The target is a Roadblock/LAMTOR2 domain-containing protein from Pseudonocardiaceae.

Target sequence: MDYDALAAELRALRENVPGITDTLIAASDGIPIIGDVVRNVDPAHISALAAADHGIARQAAEVMGLGGLSQTVVFGSEGYLAVYAINRMSLMVVLGDKGLNLGRLLHESRAVIDRVGAILTPLAQRPPNERNDPAGARGEDTLDRPESVTNSLAGRH

Starting minibinder: GAEEVEKRIAEIMLKLGFKEKDINTFLNTLRAKFIFVDVEYDKEKDELTIWLKMADPSKSVSPDTKERLRLFMGWLFQDIKTKIRLVFLQ

The predicted pose of the binder on its target:
Amino acid sequence: MDYDALAAELRALRENVPGITDTLIAASDGIPIIGDVVRNVDPAHISALAAADHGIARQAAEVMGLGGLSQTVVFGSEGYLAVYAINRMSLMVVLGDKGLNLGRLLHESRAVIDRVGAILTPLAQRPPNERNDPAGARGEDTLDRPESVTNSLAGRH
Amino acid sequence: GAEEVEKRIAEIMLKLGFKEKDINTFLNTLRAKFIFVDVEYDKEKDELTIWLKMADPSKSVSPDTKERLRLFMGWLFQDIKTKIRLVFLQ
């Protein structure tokens, strides 16, 4: 996984669209994947809420015959929550303050979603890794944290 | 119970140098889908093992969910060398 490329896309979106406060890529089942400037909100909570919002909106679009859901926007008195479908399994989540330029966000997000989707495609389309891990012998699954994160992402000083 | 295991996980992670904010995000994410069963730290391997089972017993952990969790932990704990191993029980 190329965390640097994902982080760069999220940072660039935030820098190009006035009013964005936080950006995050989350799984459609509510697991956060990577965030940029998630200051005052727990990524776990944002991701869970975005997935629920997306799921309800997707069902509404289906029942009402609106086609495939592409995005939702929650308009609050003090800000915005925008949730974009990247692909079947991933969401881009954008929080904005009252100054969020929604028109600019709509314009800039299209290319970002395409580029992020391309970066995530190996995740979604990668053949399932064979499970040659001895710990899986009894039908149980195991998961380890990626080793390389400390060098590539921690290059932040 | 599960709450006591969760508290043990947080305490161990704090002693190992994980940031409290990141621990909270980690545990909040896992609690949404899993029940904490047990935890063990292997000092020799510098490896934290957490045993989990699905909160919804009718479901199993998909390969996609495991990959998403792997990416999440890699991002969240980018500054920590301690290995985290999740074991999914049925």

Every structure and outcome described here is a computational prediction, and none has been measured.

Trial 1 applies K21Y/M73E to the starting design, which is the first reference. Binder K21, in helix 2, hydrogen-bonds to the backbone of target V38, while M73, in helix 3, has no lasting target contact. The pair is predicted to impair binding severely, and the variant cannot be placed reliably on the target. Losing the hydrogen bond or putting a charge in place of hydrophobic methionine could each be responsible.

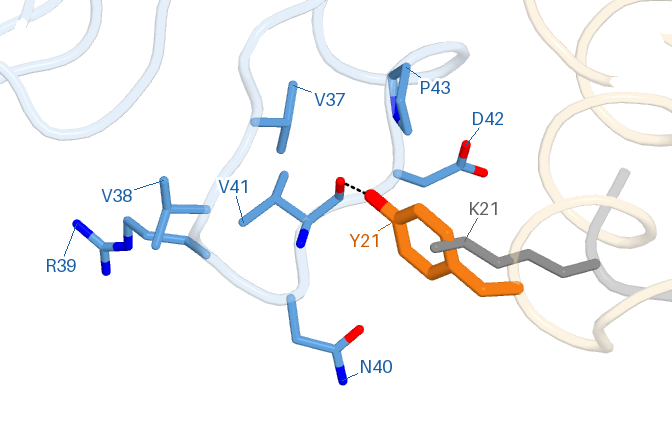
Binder swap K21Y near target V38, D42 and P43, with the old side chain gray, the new one orange and target residues blue. Only one of the repeated predictions is pictured each time, with dashes for its possible hydrogen bonds; only those that persist from model to model count as bonds in the text.

Trial 2 makes L86F/F88W in binder strand 3, where L86 grazes target D141 and F88 rests against it. The variant scores level with the reference and is not kept. Although the binder repositions, both new rings meet D141 much as their predecessors did, so the extra bulk appears to find no further use.

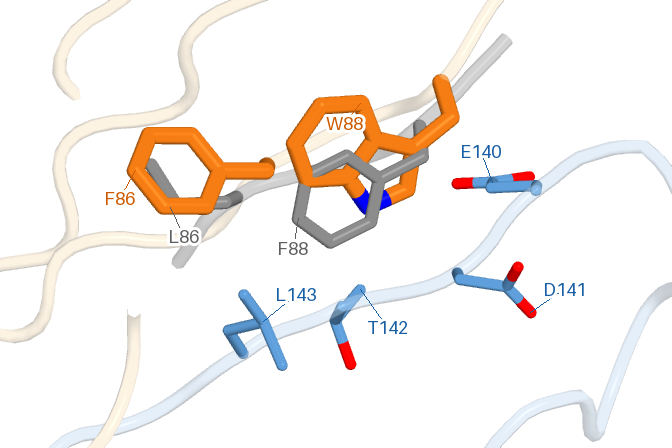
L86F/F88W beside target E140, D141, T142 and L143.

Trial 3 tests R68L/R85A. Binder R68, in helix 3, lies against target A27, D29, I31 and M89 and forms a salt bridge with D29; R85, in strand 3, brushes target T142 and L143. Predicted binding is essentially unchanged, and the reference stays. In an altered pose, L68 contacts target A27, I31, I33 and L123, A85 skims V149 and T150, and binder K66 gains a salt bridge to target E147. These gains may offset the lost bridge to D29.

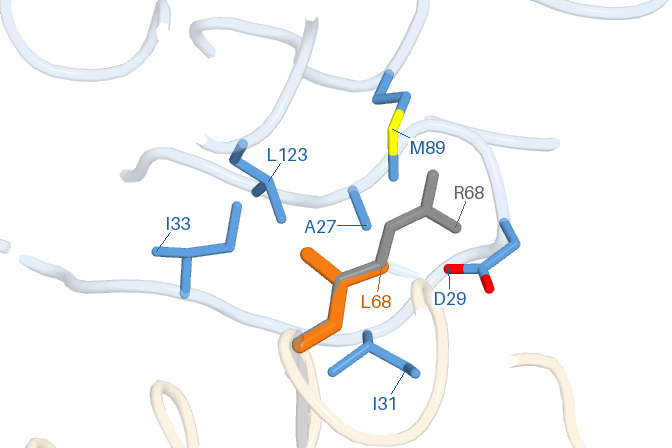
R68L among target A27, D29, I31, I33, M89 and L123, with the old binder overlaid on the new pose.

Trial 4 introduces K66F/R70M in helix 3. Binder K66 sits against target D141 and forms a salt bridge with it, whereas R70 only grazes target Y3. This variant scores below the reference. The binder moves, F66 finds no stable partner, and M70 still grazes Y3. Loss of the charge pair is the likeliest cause, though the two swaps are not tested separately.

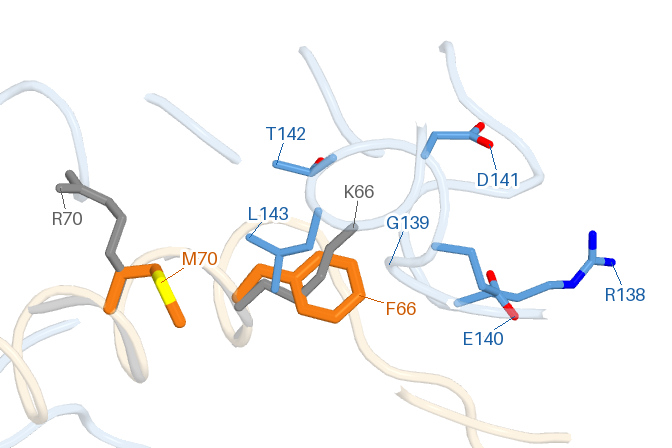
K66F/R70M near target R138 to L143, with the old binder overlaid on the new pose.

Trial 5 combines F72Y/Q90I. Binder F72, in helix 3, lies over target I31 and P32, and the terminal Q90 makes no sustained contact. A large loss of binding is predicted, with no dependable placement of the binder. A tyrosine hydroxyl may be hard to accommodate against that nonpolar patch, but Q90I could also contribute.

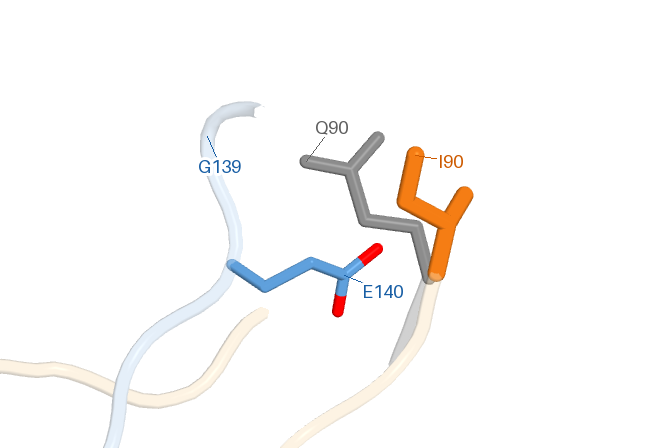
Q90I near target G139 and E140, with the variant overlaid on the earlier design's pose.

Trial 6 brings together F77M/I84M/L86S/Q90R. Of these binder residues in helix 3, strand 3 and the terminus, only L86 reaches the target, lightly, at D141. The result scores far below the reference. The pose changes, and none of the new side chains holds a target contact. So small a loss of contact hardly explains the drop; replacing three hydrophobic residues may instead disturb the binder's own core.

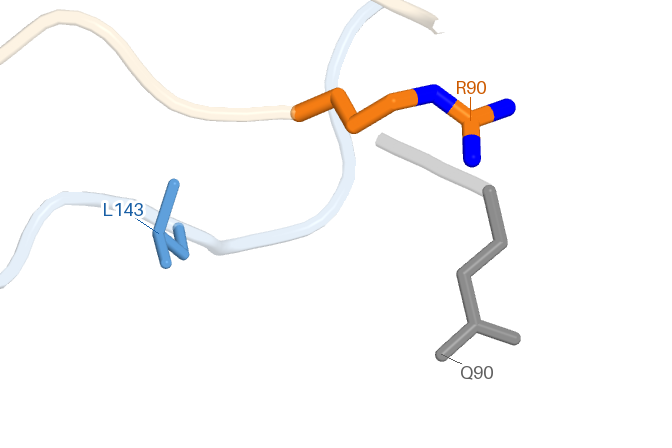
Q90R and target L143, with the old binder overlaid on the new pose.

Trial 7 makes D22N/G74R. Binder D22, in helix 2, has no persistent target contact, and G74, in helix 3, just reaches target Y3. The pair is predicted to improve binding and becomes the reference. R74 lies against target Y3 and P146, while N22 remains free of the target. As the binder resettles, its W75 gains a hydrogen bond to the backbone of target G35, and three contacts loosen: binder R68 against target D29, L71 with the Y3 backbone, and F72 against I31. The long arginine plausibly covers surface that glycine cannot, although removing a negative charge near this acidic target may also help.

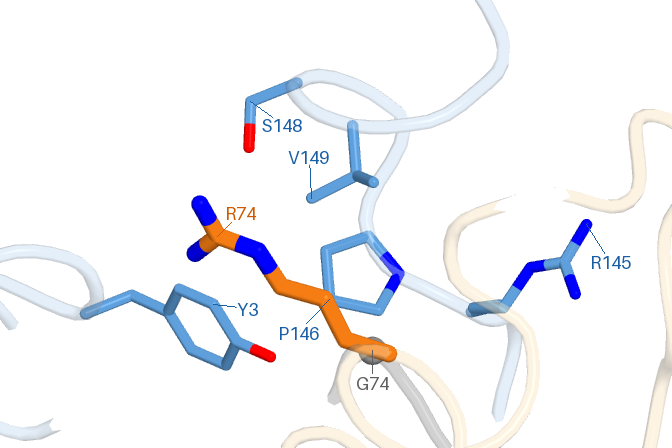
G74R with target Y3, R145, P146, S148 and V149.

Trial 8 adds D46N/V61I/Q78R/V87I. Binder D46, in strand 2, makes no steady contact; the loop residues V61 and Q78 brush target D141 and target Y3, V149 and T150, respectively; and V87, in strand 3, rests on target T142. The variant scores about the same as the reference and is set aside. I87 now meets target E140, and the other new residues hold no contact. Binder K66 and F72 regain contact with target D141 and I31, and binder Q90 pairs its backbone with target G139, apparently for no net benefit.

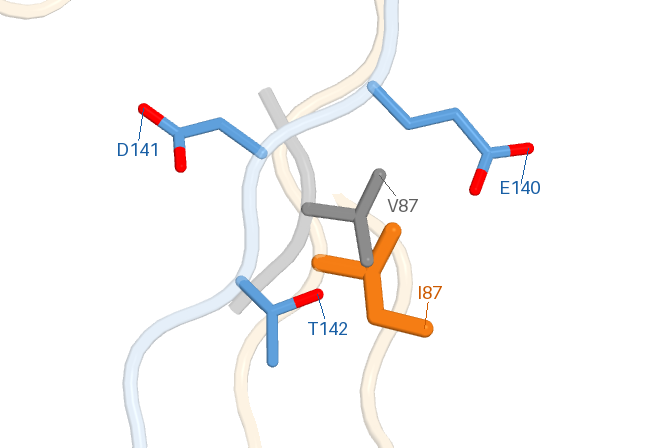
V87I beside target E140, D141 and T142.

Trial 9 tests K33D/F88Y. Binder K33, in helix 2, forms a salt bridge with target D29 and leans on I31. Binder F88 pairs its backbone with target D141 and lies against D141 and L143. Predicted binding is strongly impaired. In the displaced pose, D33 only skims I31, Y88 keeps D141 but loses L143, and binder V87 leaves target T142; new contacts from binder W75 to target L24 and V38 do not compensate. Repulsion between D33 and target D29 is a likely cause, with the weaker strand contacts possibly adding to it.

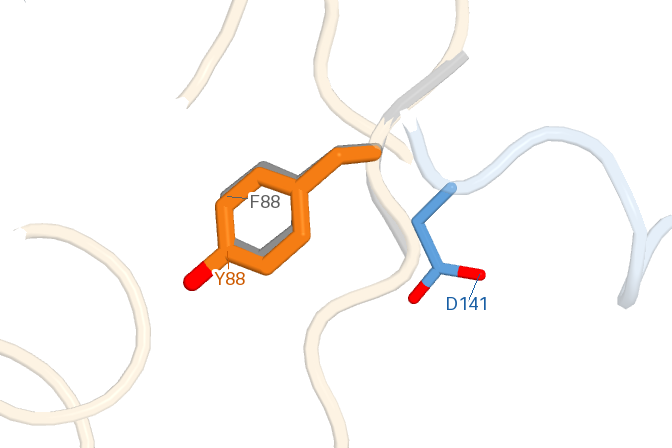
F88Y and target D141, with the old binder overlaid on the new pose.

Trial 10 applies T29W/R85Q/L86Q/F88R. Binder T29, in helix 2, sits against target I31 and P32. In strand 3, R85 contacts target D144, L86 contacts L143, and F88 contacts D141 and L143, with L86 and F88 also forming backbone hydrogen bonds to that target strand. The variant falls far below the reference in score and yields no trustworthy complex. Tryptophan may crowd the I31 patch, and polar replacements may cover L143 poorly, but these effects cannot be separated.

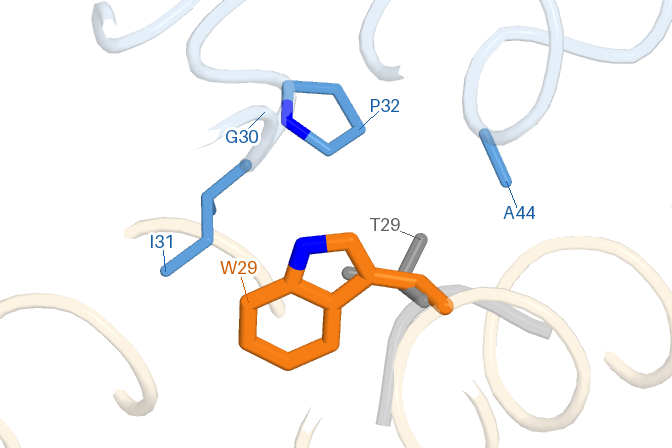
T29W near target G30, I31, P32 and A44, with the variant overlaid on the earlier design's pose.

Trial 11 makes M73L/K81P. Binder M73 now lies against target L143 and R145, and the loop residue K81 grazes R145. No appreciable change in binding is predicted, so the reference stands. The binder shifts, L73 meets target G139, and P81 has no lasting contact. Together with trial 1, this suggests that position 73 accepts another hydrophobic residue more readily than a charged one, though neither swap is made alone.

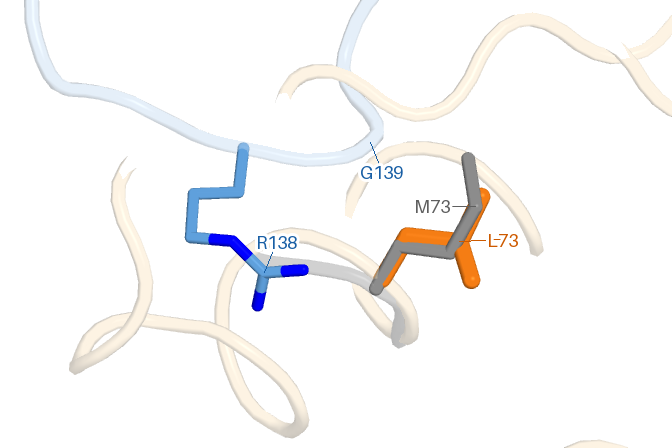
M73L near target R138 and G139, with the old binder overlaid on the new pose.

Trial 12 introduces Q78R/D79G in the loop after helix 3. Binder Q78 lightly touches target Y3, V149 and T150, and D79 has no stable partner on the target. The pair scores on a par with the reference and is not retained. Neither new residue engages the target, which suggests that these side chains contribute little.

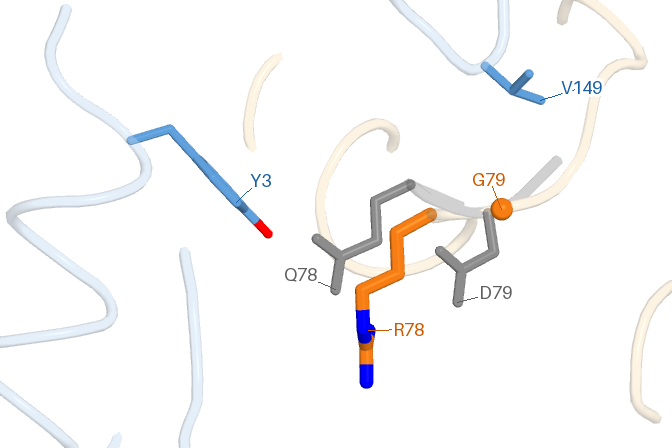
Q78R/D79G with target Y3 and V149.

Trial 13 pairs V87I/Q90N. Binder V87 rests on target T142, while Q90 has no regular contact. Predicted binding again stays about the same, as does the reference. The pose moves and neither new residue holds a contact, so the contact with T142 seems dispensable.

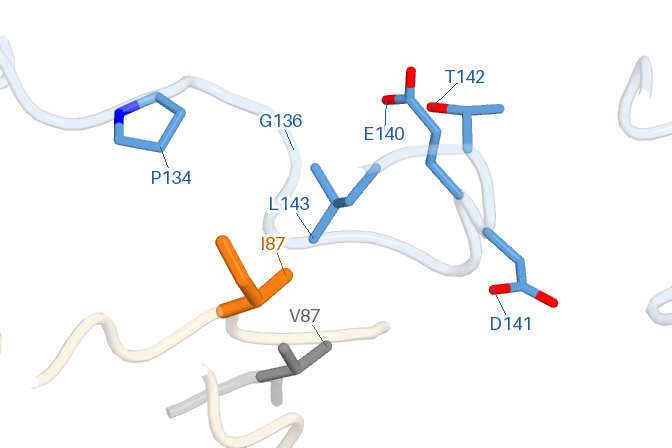
V87I near target P134, G136 and E140 to L143.

Trial 14 tests R68S/I80Q. Binder R68 contacts target A27 and M89 and forms a salt bridge with D29, while the loop residue I80 has a backbone hydrogen bond with target R145. The variant scores above the reference and replaces it. S68 sits against target I31, and Q80 makes no steady contact. In the new pose, binder K33 trades its salt bridge with target D29 for a hydrogen bond to that residue's backbone, T65 hydrogen-bonds to D29, and L71 recovers its backbone bond with target Y3. Binder W75 loses its bond to target G35, and V87 leaves T142. A small residue at 68 may let helix 3 seat better, which would also fit the lack of gain with leucine, but I80Q cannot be excluded.

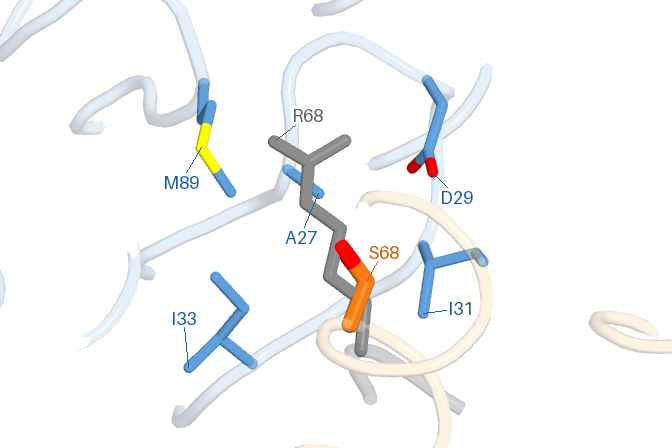
R68S among target A27, D29, I31, I33 and M89.

Trial 15 applies A32N/Q78R/D79G/Q80T, at one position in helix 2 and three in the loop after helix 3, none in sustained contact with the target. The set is predicted to improve binding and is carried forward as the reference. With the pose adjusted, N32 brushes target A44 and A48, T80 restores the backbone hydrogen bond with target R145, and binder S68 gains a hydrogen bond to target D29. R78 and G79 remain unengaged. Their neutral result in trial 12 points toward T80 or N32, although the background differs and no swap is isolated.

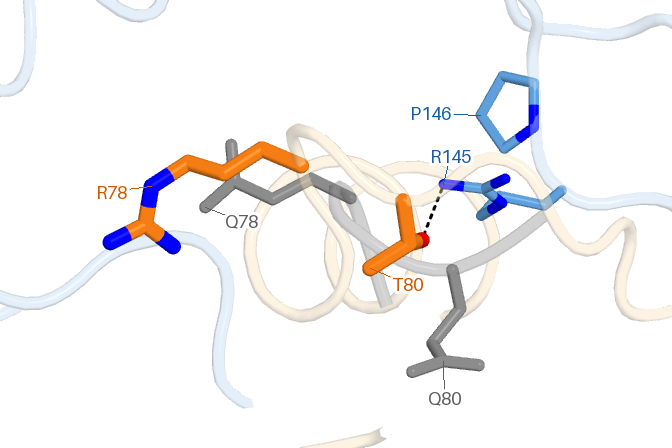
Q78R/Q80T near target R145 and P146.

Trial 16 makes I12T/V87I. Binder I12, in helix 1, has no steady target contact, and V87 is once more against target T142. The variant scores much like the reference and is not adopted. The pose shifts, leaving neither new residue in contact. As in trials 8 and 13, isoleucine at 87 offers no evident advantage.

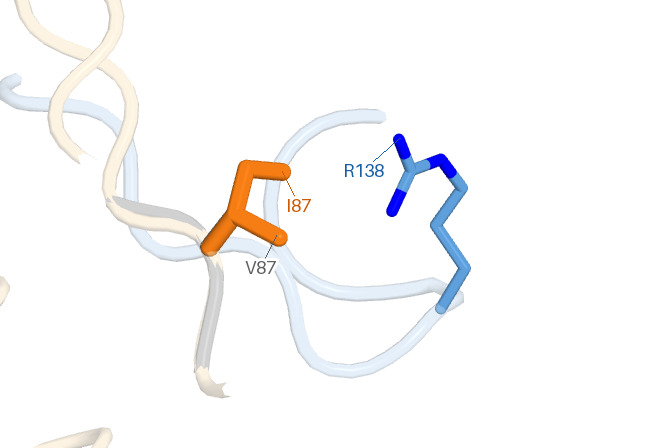
V87I and target R138, with the old binder overlaid on the new pose.

The best design is the one from trial 15, which carries D22N/A32N/R68S/G74R/Q78R/D79G/I80T relative to the start. It scores far above the starting design, and its interface is predicted with confidence.

Final sequence: GAEEVEKRIAEIMLKLGFKEKNINTFLNTLRNKFIFVDVEYDKEKDELTIWLKMADPSKSVSPDTKESLRLFMRWLFRGTKTKIRLVFLQ

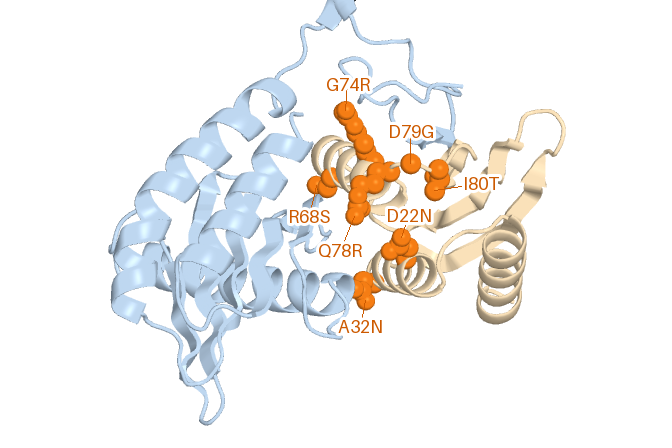
The whole final complex, with the target pale blue, the binder pale orange and side chains that differ from the start as orange spheres.

The predictions favor a binder that covers the target's hydrophobic patch with helices 2 and 3. Compact T29 and nonpolar L69 and F72 meet target I31, P32 or both, while L71 and the large ring of W75 meet target Y3 and I33. A long side chain at binder position 74 appears useful against Y3. Around this patch, the target's acids take donors and positive charges: binder T25 and N28 serve target D42, binder K33, T65 and a small S68 serve D29, and binder K66 serves D141. Binder D64 answers target R88.

The predictions also favor pairing strand 3 with target D141 to R145, through the backbones of binder I84, L86 and F88, with hydrophobic side chains at 73, 86 and 88 covering target L143. Positions 78, 79 and 87 seem tolerant. The swaps to avoid, with the caution that each comes with others, are an acid at 33 or 73, loss of the charge at 66, a bulky residue at 29, a hydroxyl on the ring at 72 or 88, and polar replacements at 86 and 88.